Engineer: A lone tyrosine sits between a proline-rich stretch and charged helices at this site on a DUF4031 domain-containing protein from Methylobacteriaceae.

The target is: MNISLPRAPAPAIYVDDAIHSWRGRLWAHLFSPDIEALHEFAARLGMRRDWFQQPPKASWPHYDLTESRRSQALRLGAVAADRSTTLEVAWRLQGTLTPAREARLAAYRASLPSISRPAPRPVQFALPGL

The starting nanobody, numbered sequentially rather than by an antibody scheme, is: QVQLVESGGGLVQPGGSLRLSCAASGRNFSNFSMNWVRQPPGKGLEWVSGIYGYSSRTTYADSVEGRFTIIRDNDKKMVYLQMTSLKTEDTAVYYCARTKGYNGELDYEGQGTQVTVSS

Analyst: Every structure and every effect on binding here is computed, not measured.

Engineer: What does the mutation Asn31Ile do?

Analyst: The binder's Asn31 rests against target Glu36 and hydrogen-bonds to it. Isoleucine is predicted to diminish binding greatly. No reliable pose emerges, perhaps because its side chain cannot make that bond. The starting sequence remains the working design.

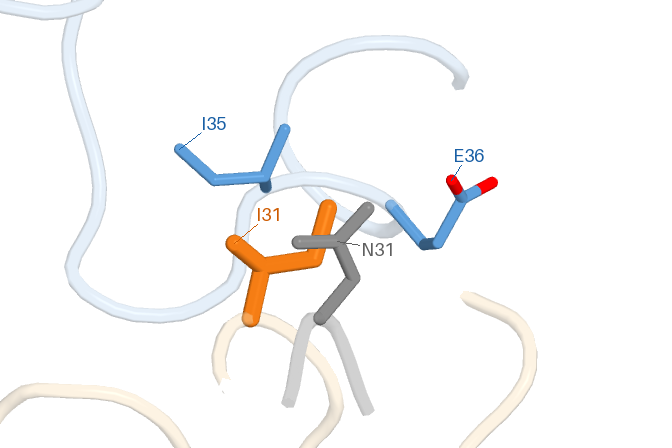
Asn31Ile near target Ile35 and Glu36, with the old side chain gray, the new one orange and target residues blue. The close-ups each come from a single predicted structure, whose polar contacts are dashed; the description keeps to bonds found in a majority of the models.

Engineer: And Ser55Phe with Ser56Tyr?

Analyst: Ser55 touches target Arg92, and Ser56 hydrogen-bonds to it. Computed binding goes up sharply, and both mutations enter the working design. Phe55 bonds to Arg92 through its backbone, while Tyr56 hydrogen-bonds to target Tyr14 and nestles among Tyr14, Pro33, Glu88, Val89 and Arg92. Binder Arg57 gains a salt bridge to Glu88. Filling that pocket probably helps, though this step isolates neither mutation.

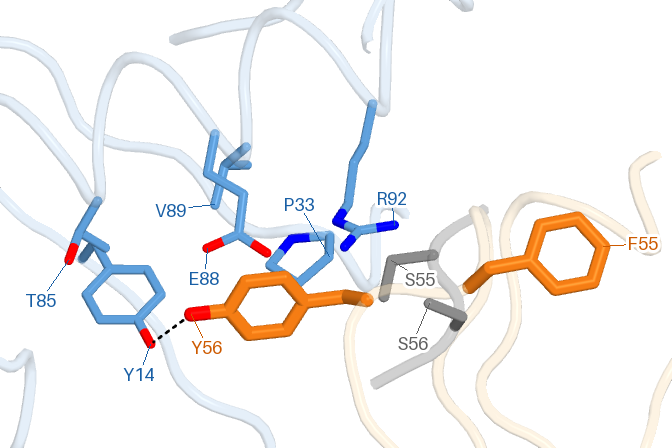
Ser55Phe and Ser56Tyr with target Tyr14, Pro33, Glu88, Val89 and Arg92.

Engineer: What about Tyr56Gly with Tyr102Thr?

Analyst: Tyr56 occupies that pocket, and Tyr102 lies against target Glu40, Phe41 and Arg44, hydrogen-bonding to both charged residues. Predicted binding is greatly reduced. The nanobody has no dependable placement, plausibly because two broad ring surfaces vanish together.

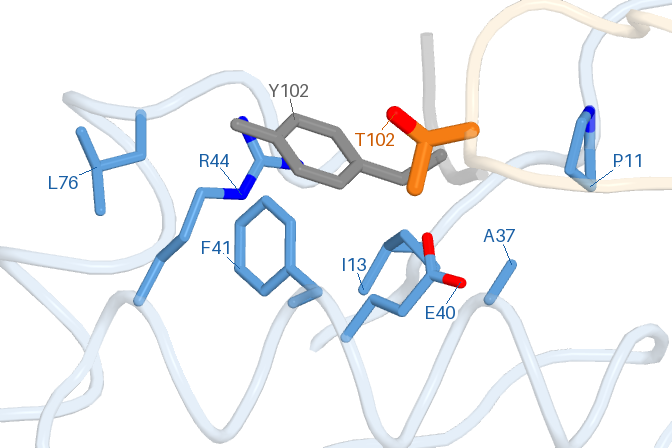
Tyr102Thr beside target Glu40, Phe41 and Arg44.

Engineer: How does Phe32Tyr fare?

Analyst: Phe32 leans on target Glu36. The added hydroxyl is expected to reduce affinity substantially. Tyr32 still touches Glu36, but binder Ser33 and Phe55 lose backbone bonds to target Asp34 and Arg92, suggesting that accommodating it disturbs the loops.

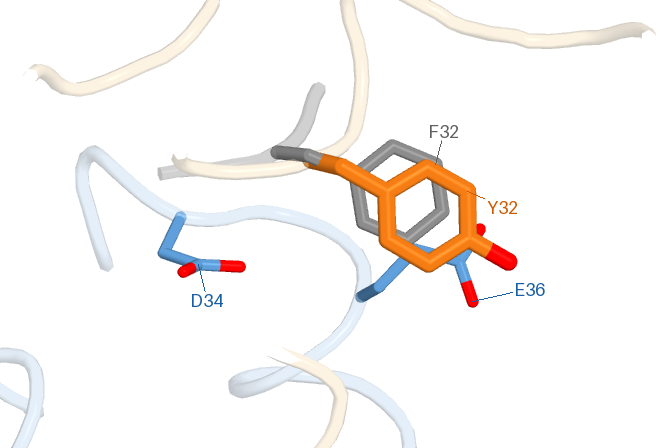
Phe32Tyr beside target Asp34 and Glu36.

Engineer: What happens with Asn103Thr?

Analyst: Asn103 only grazes target Arg7, Ala8 and Ala10. Threonine is predicted to boost binding and is kept. It hydrogen-bonds to Arg7, which apparently outweighs the backbone bond lost between binder Tyr102 and target Glu40.

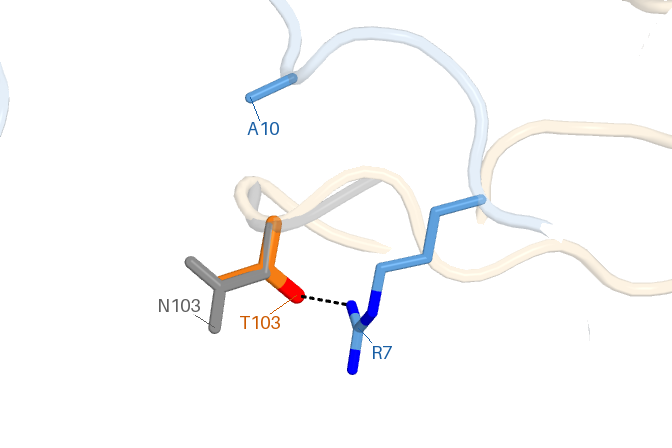
Asn103Thr near target Arg7 and Ala10.

Engineer: And Phe55Gly?

Analyst: Phe55 holds target Arg92 through its backbone. Predicted binding is improved, so glycine joins the working design. That bond survives, and binder Gly53 and Tyr54 gain backbone bonds to target Asp34 and Arg92. Binder Tyr52 leaves target Pro33 and switches its hydrogen bond from Ala12 to Ala10. Glycine's flexibility may let the loop settle closer.

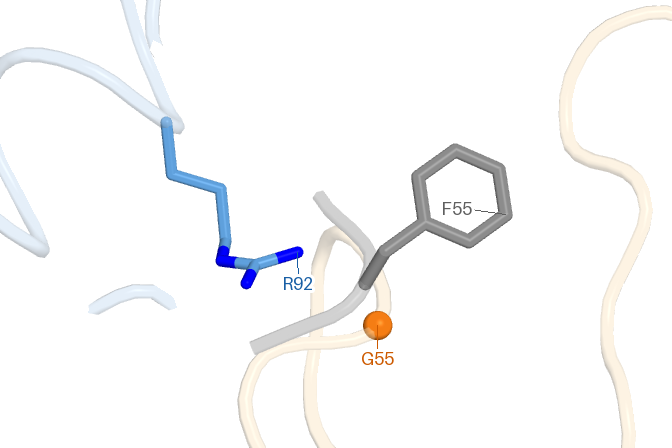
Phe55Gly beside target Arg92.

Engineer: What does Tyr52Lys do?

Analyst: Tyr52 hydrogen-bonds to the backbone of target Ala10. Computed binding goes down steeply, with no trustworthy pose. A charge may be costly to bury beside this proline-rich stretch.

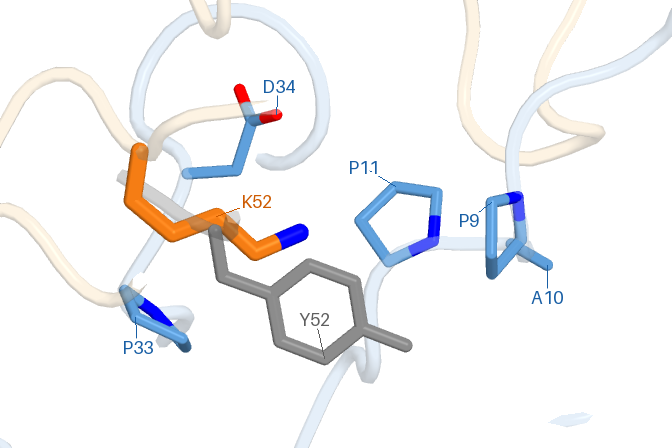
Tyr52Lys with target Pro9, Ala10, Pro11, Pro33 and Asp34.

Engineer: How about Gly53Tyr with Tyr102Phe?

Analyst: Gly53's backbone bonds to target Asp34, while Tyr102 covers target Glu40, Phe41 and Arg44 and bonds to the arginine. The pair is expected to reduce affinity greatly. No convincing complex forms, so crowding at 53 and the missing hydroxyl at 102 both remain possible causes.

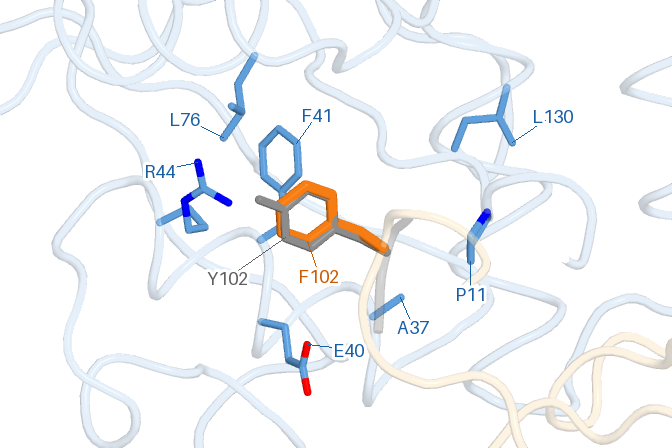
Tyr102Phe near target Glu40, Phe41 and Arg44.

Engineer: And Phe32Gly with Thr103Trp?

Analyst: Phe32 contacts target Glu36, and Thr103 bonds to target Arg7 through both backbone and side chain. Predicted binding is much reduced. Gly32 merely brushes target Asp34, while Trp103 reaches target Arg44 but keeps only the backbone bond to Arg7. Losing either the phenyl ring or the hydroxyl could be responsible.

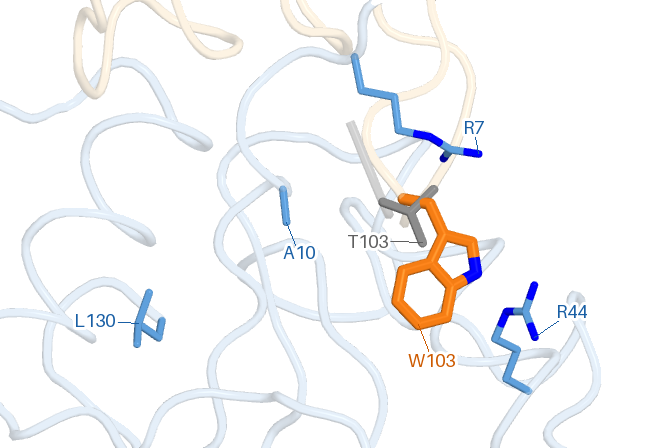
Thr103Trp with target Arg7, Ala10 and Arg44.

Engineer: What comes of Gly104Glu?

Analyst: Gly104 pairs backbone to backbone with target Ala8. Glutamate is predicted to diminish binding strongly. It keeps that bond and touches target Arg7, Ala8 and Ala10, but the nanobody shifts and its Thr103 loses both bonds to Arg7. There seems to be little room for a side chain.

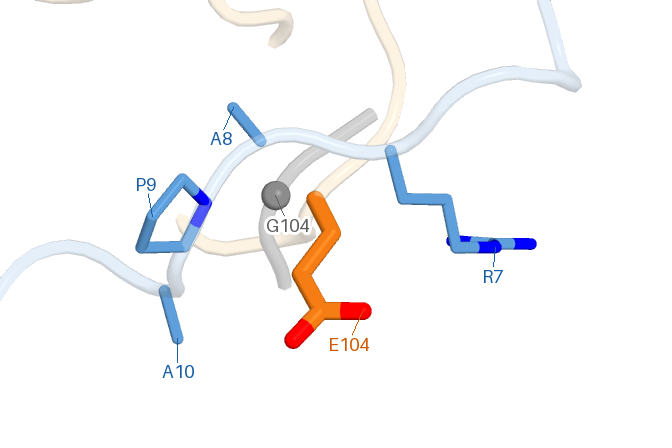
Gly104Glu against target Arg7, Ala8, Pro9 and Ala10.

Engineer: What about Phe32Ser?

Analyst: This step removes the ring lying against target Glu36, and computed binding goes down. Serine scarcely reaches Glu36 or Asp34, and binder Gly53 loses its bond to Asp34. It is probably too small to replace the ring's packing.

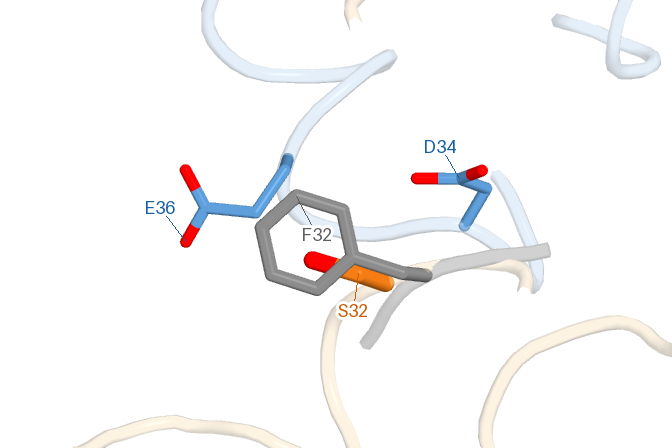
Phe32Ser near target Asp34 and Glu36.

Engineer: And Gly104Ser?

Analyst: Gly104 has its backbone bond to target Ala8. Serine is expected to reduce affinity. It bonds to Ala8's backbone, but binder Thr103 loses its side-chain bond to target Arg7, so even a small addition appears to unsettle the neighbor.

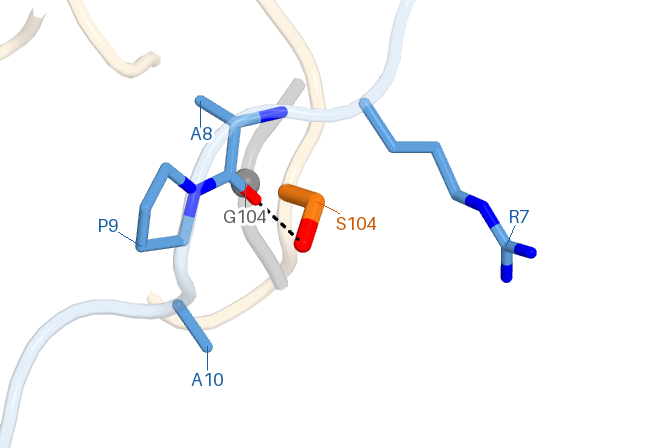
Gly104Ser beside target Arg7, Ala8, Pro9 and Ala10.

Engineer: How does Tyr52Met fare?

Analyst: Tyr52 bonds to the backbone of target Ala10. Predicted binding is essentially unchanged, and the working design keeps tyrosine. Methionine fits against target Pro11, Ala12 and Pro33, so nonpolar packing may compensate for the missing bond.

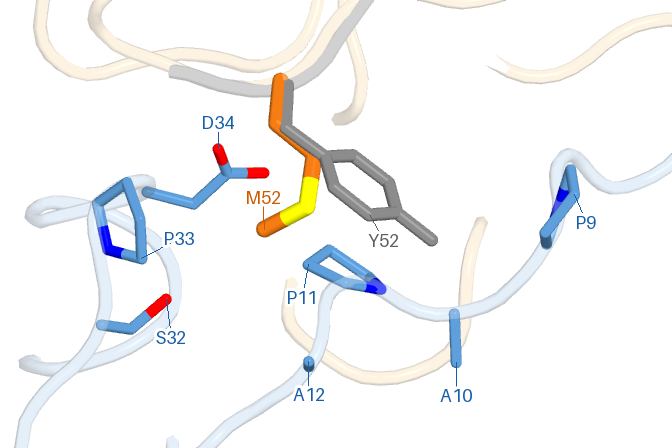
Tyr52Met among target Ala10, Pro11, Ala12 and Pro33.

Engineer: What about Arg57Tyr with Gly104Ile?

Analyst: Arg57 forms a salt bridge with target Glu88, though it also lies near the target's like-charged Arg109, and Gly104 pairs with target Ala8. Computed binding goes far down, leaving the pose uncertain. The lost charge pair, branched bulk at 104, or both could explain it.

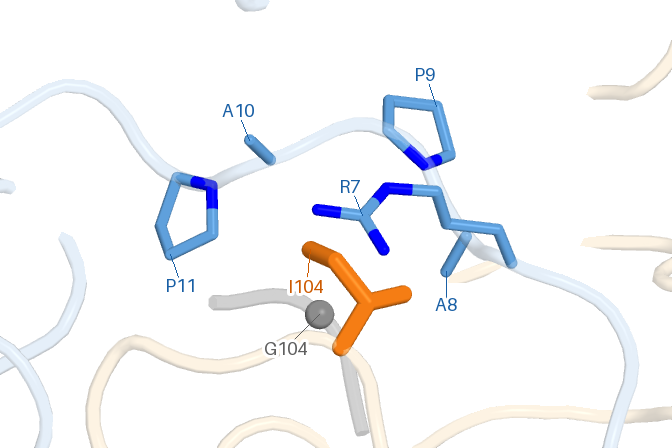
Gly104Ile along target Arg7 through Pro11.

Engineer: What does Tyr54Met do?

Analyst: Tyr54 lies across target Arg92 and Leu93, with a backbone bond to Arg92. Methionine is predicted to diminish binding markedly. It retains only the Leu93 contact, and binder Ser33 and Gly53 lose backbone bonds to target Asp34. The flat ring may brace these loops better than a flexible chain.

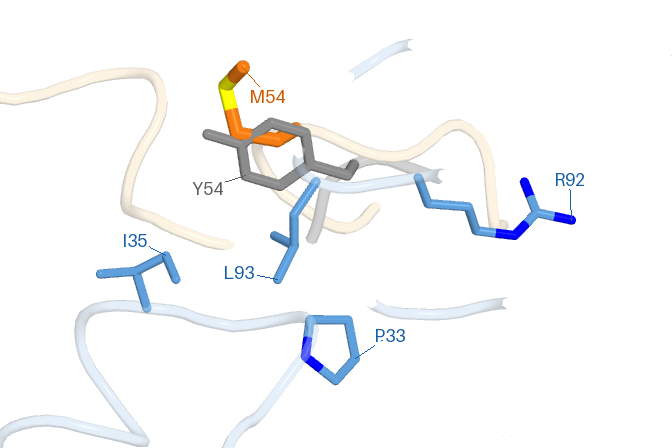
Tyr54Met with target Pro33, Ile35, Arg92 and Leu93.

Engineer: And Tyr52Phe with Tyr56Met?

Analyst: Tyr52 bonds to target Ala10, and Tyr56 fills the pocket at target Tyr14. Predicted binding is sharply reduced. Phe52 touches target Pro33, while Met56 finds no lasting contact. The emptied pocket is the likelier cause, since position 52 tolerates methionine, but neither mutation is tested alone.

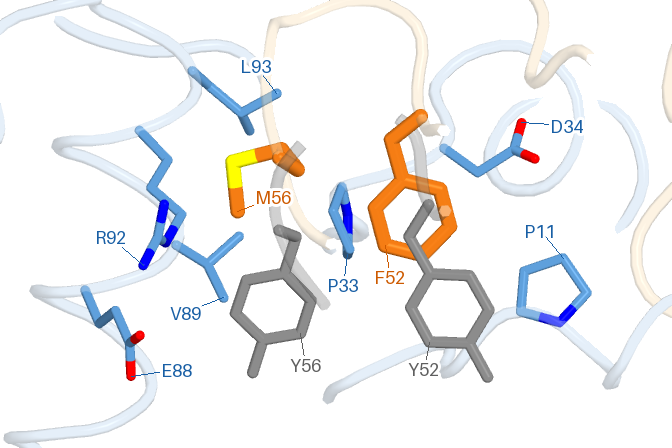
Tyr52Phe and Tyr56Met near target Pro11, Pro33, Glu88, Val89 and Arg92.

Engineer: How about Phe32Arg with Gly104Glu?

Analyst: Phe32 rests on target Glu36, and Gly104 bonds to target Ala8. This step is expected to reduce affinity severely, and it yields no reliable arrangement. Gly104Glu does comparable harm alone, so the arginine's share is unknown.

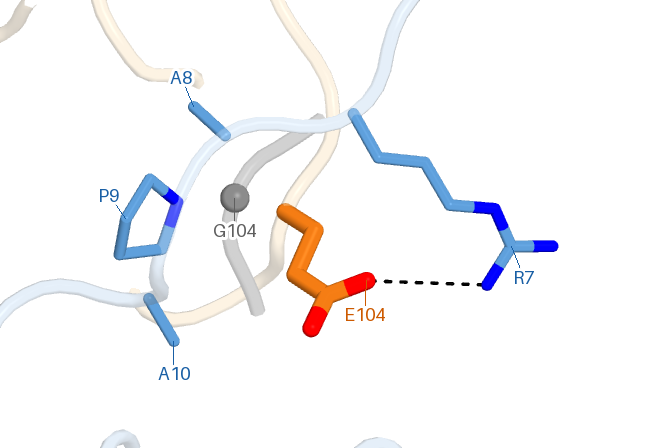
Gly104Glu near target Arg7, Ala8, Pro9 and Ala10.

Engineer: What happens with Gly104Tyr?

Analyst: Glycine again starts from its backbone pairing with target Ala8. Computed binding goes down heavily. No pose can be trusted, probably because the ring cannot fit where the backbones meet.

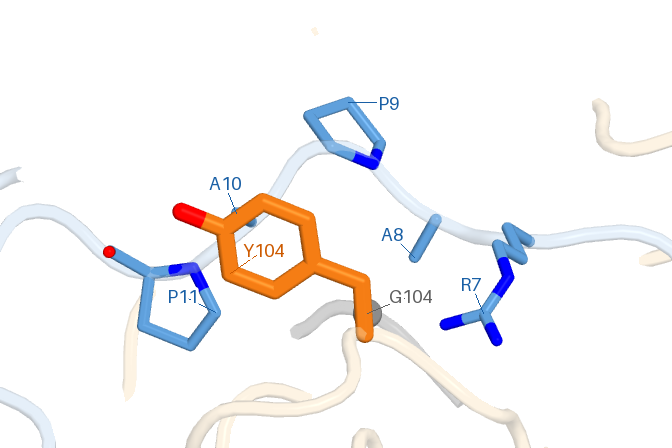
Gly104Tyr laid onto the earlier design's pose, beside target Arg7 through Pro11.

Engineer: Which design comes out best overall?

Analyst: The one carrying Ser55Gly, Ser56Tyr and Asn103Thr, whose predicted binding is greatly improved over the start.

Its sequence is: QVQLVESGGGLVQPGGSLRLSCAASGRNFSNFSMNWVRQPPGKGLEWVSGIYGYGYRTTYADSVEGRFTIIRDNDKKMVYLQMTSLKTEDTAVYYCARTKGYTGELDYEGQGTQVTVSS

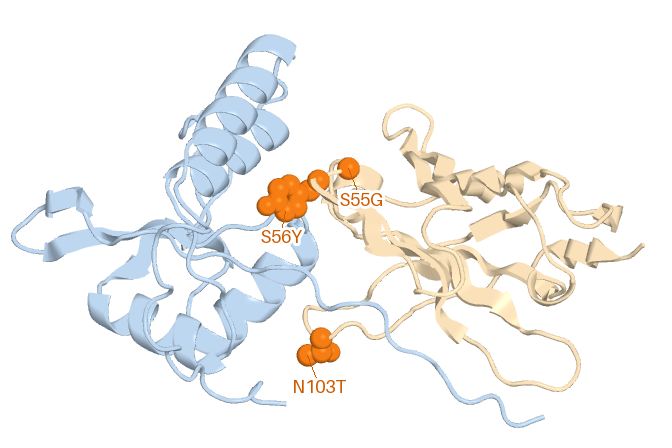
The whole final complex, with the target pale blue, the binder pale orange and side chains that differ from the start as orange spheres.

Engineer: So what does this target want from a binder?

Analyst: The predictions favor tyrosine at binder position 56, filling the pocket at target Tyr14, tyrosine at 54 over target Arg92 and Leu93, and phenylalanine at 32 against target Glu36. They also favor small hydrogen-bonding side chains: asparagine at 31 for Glu36 and threonine at 103 for target Arg7. Glycine suits 55 and 104, where the backbone makes the bond. Binder Tyr102 on target Glu40, Phe41 and Arg44, and binder Arg57 opposite target Glu88, look worth keeping, though neither is changed alone. Position 52 accepts tyrosine or methionine.

They argue against adding a side chain at 104, and against lysine at 52, isoleucine at 31, methionine at 54, and serine or tyrosine at 32.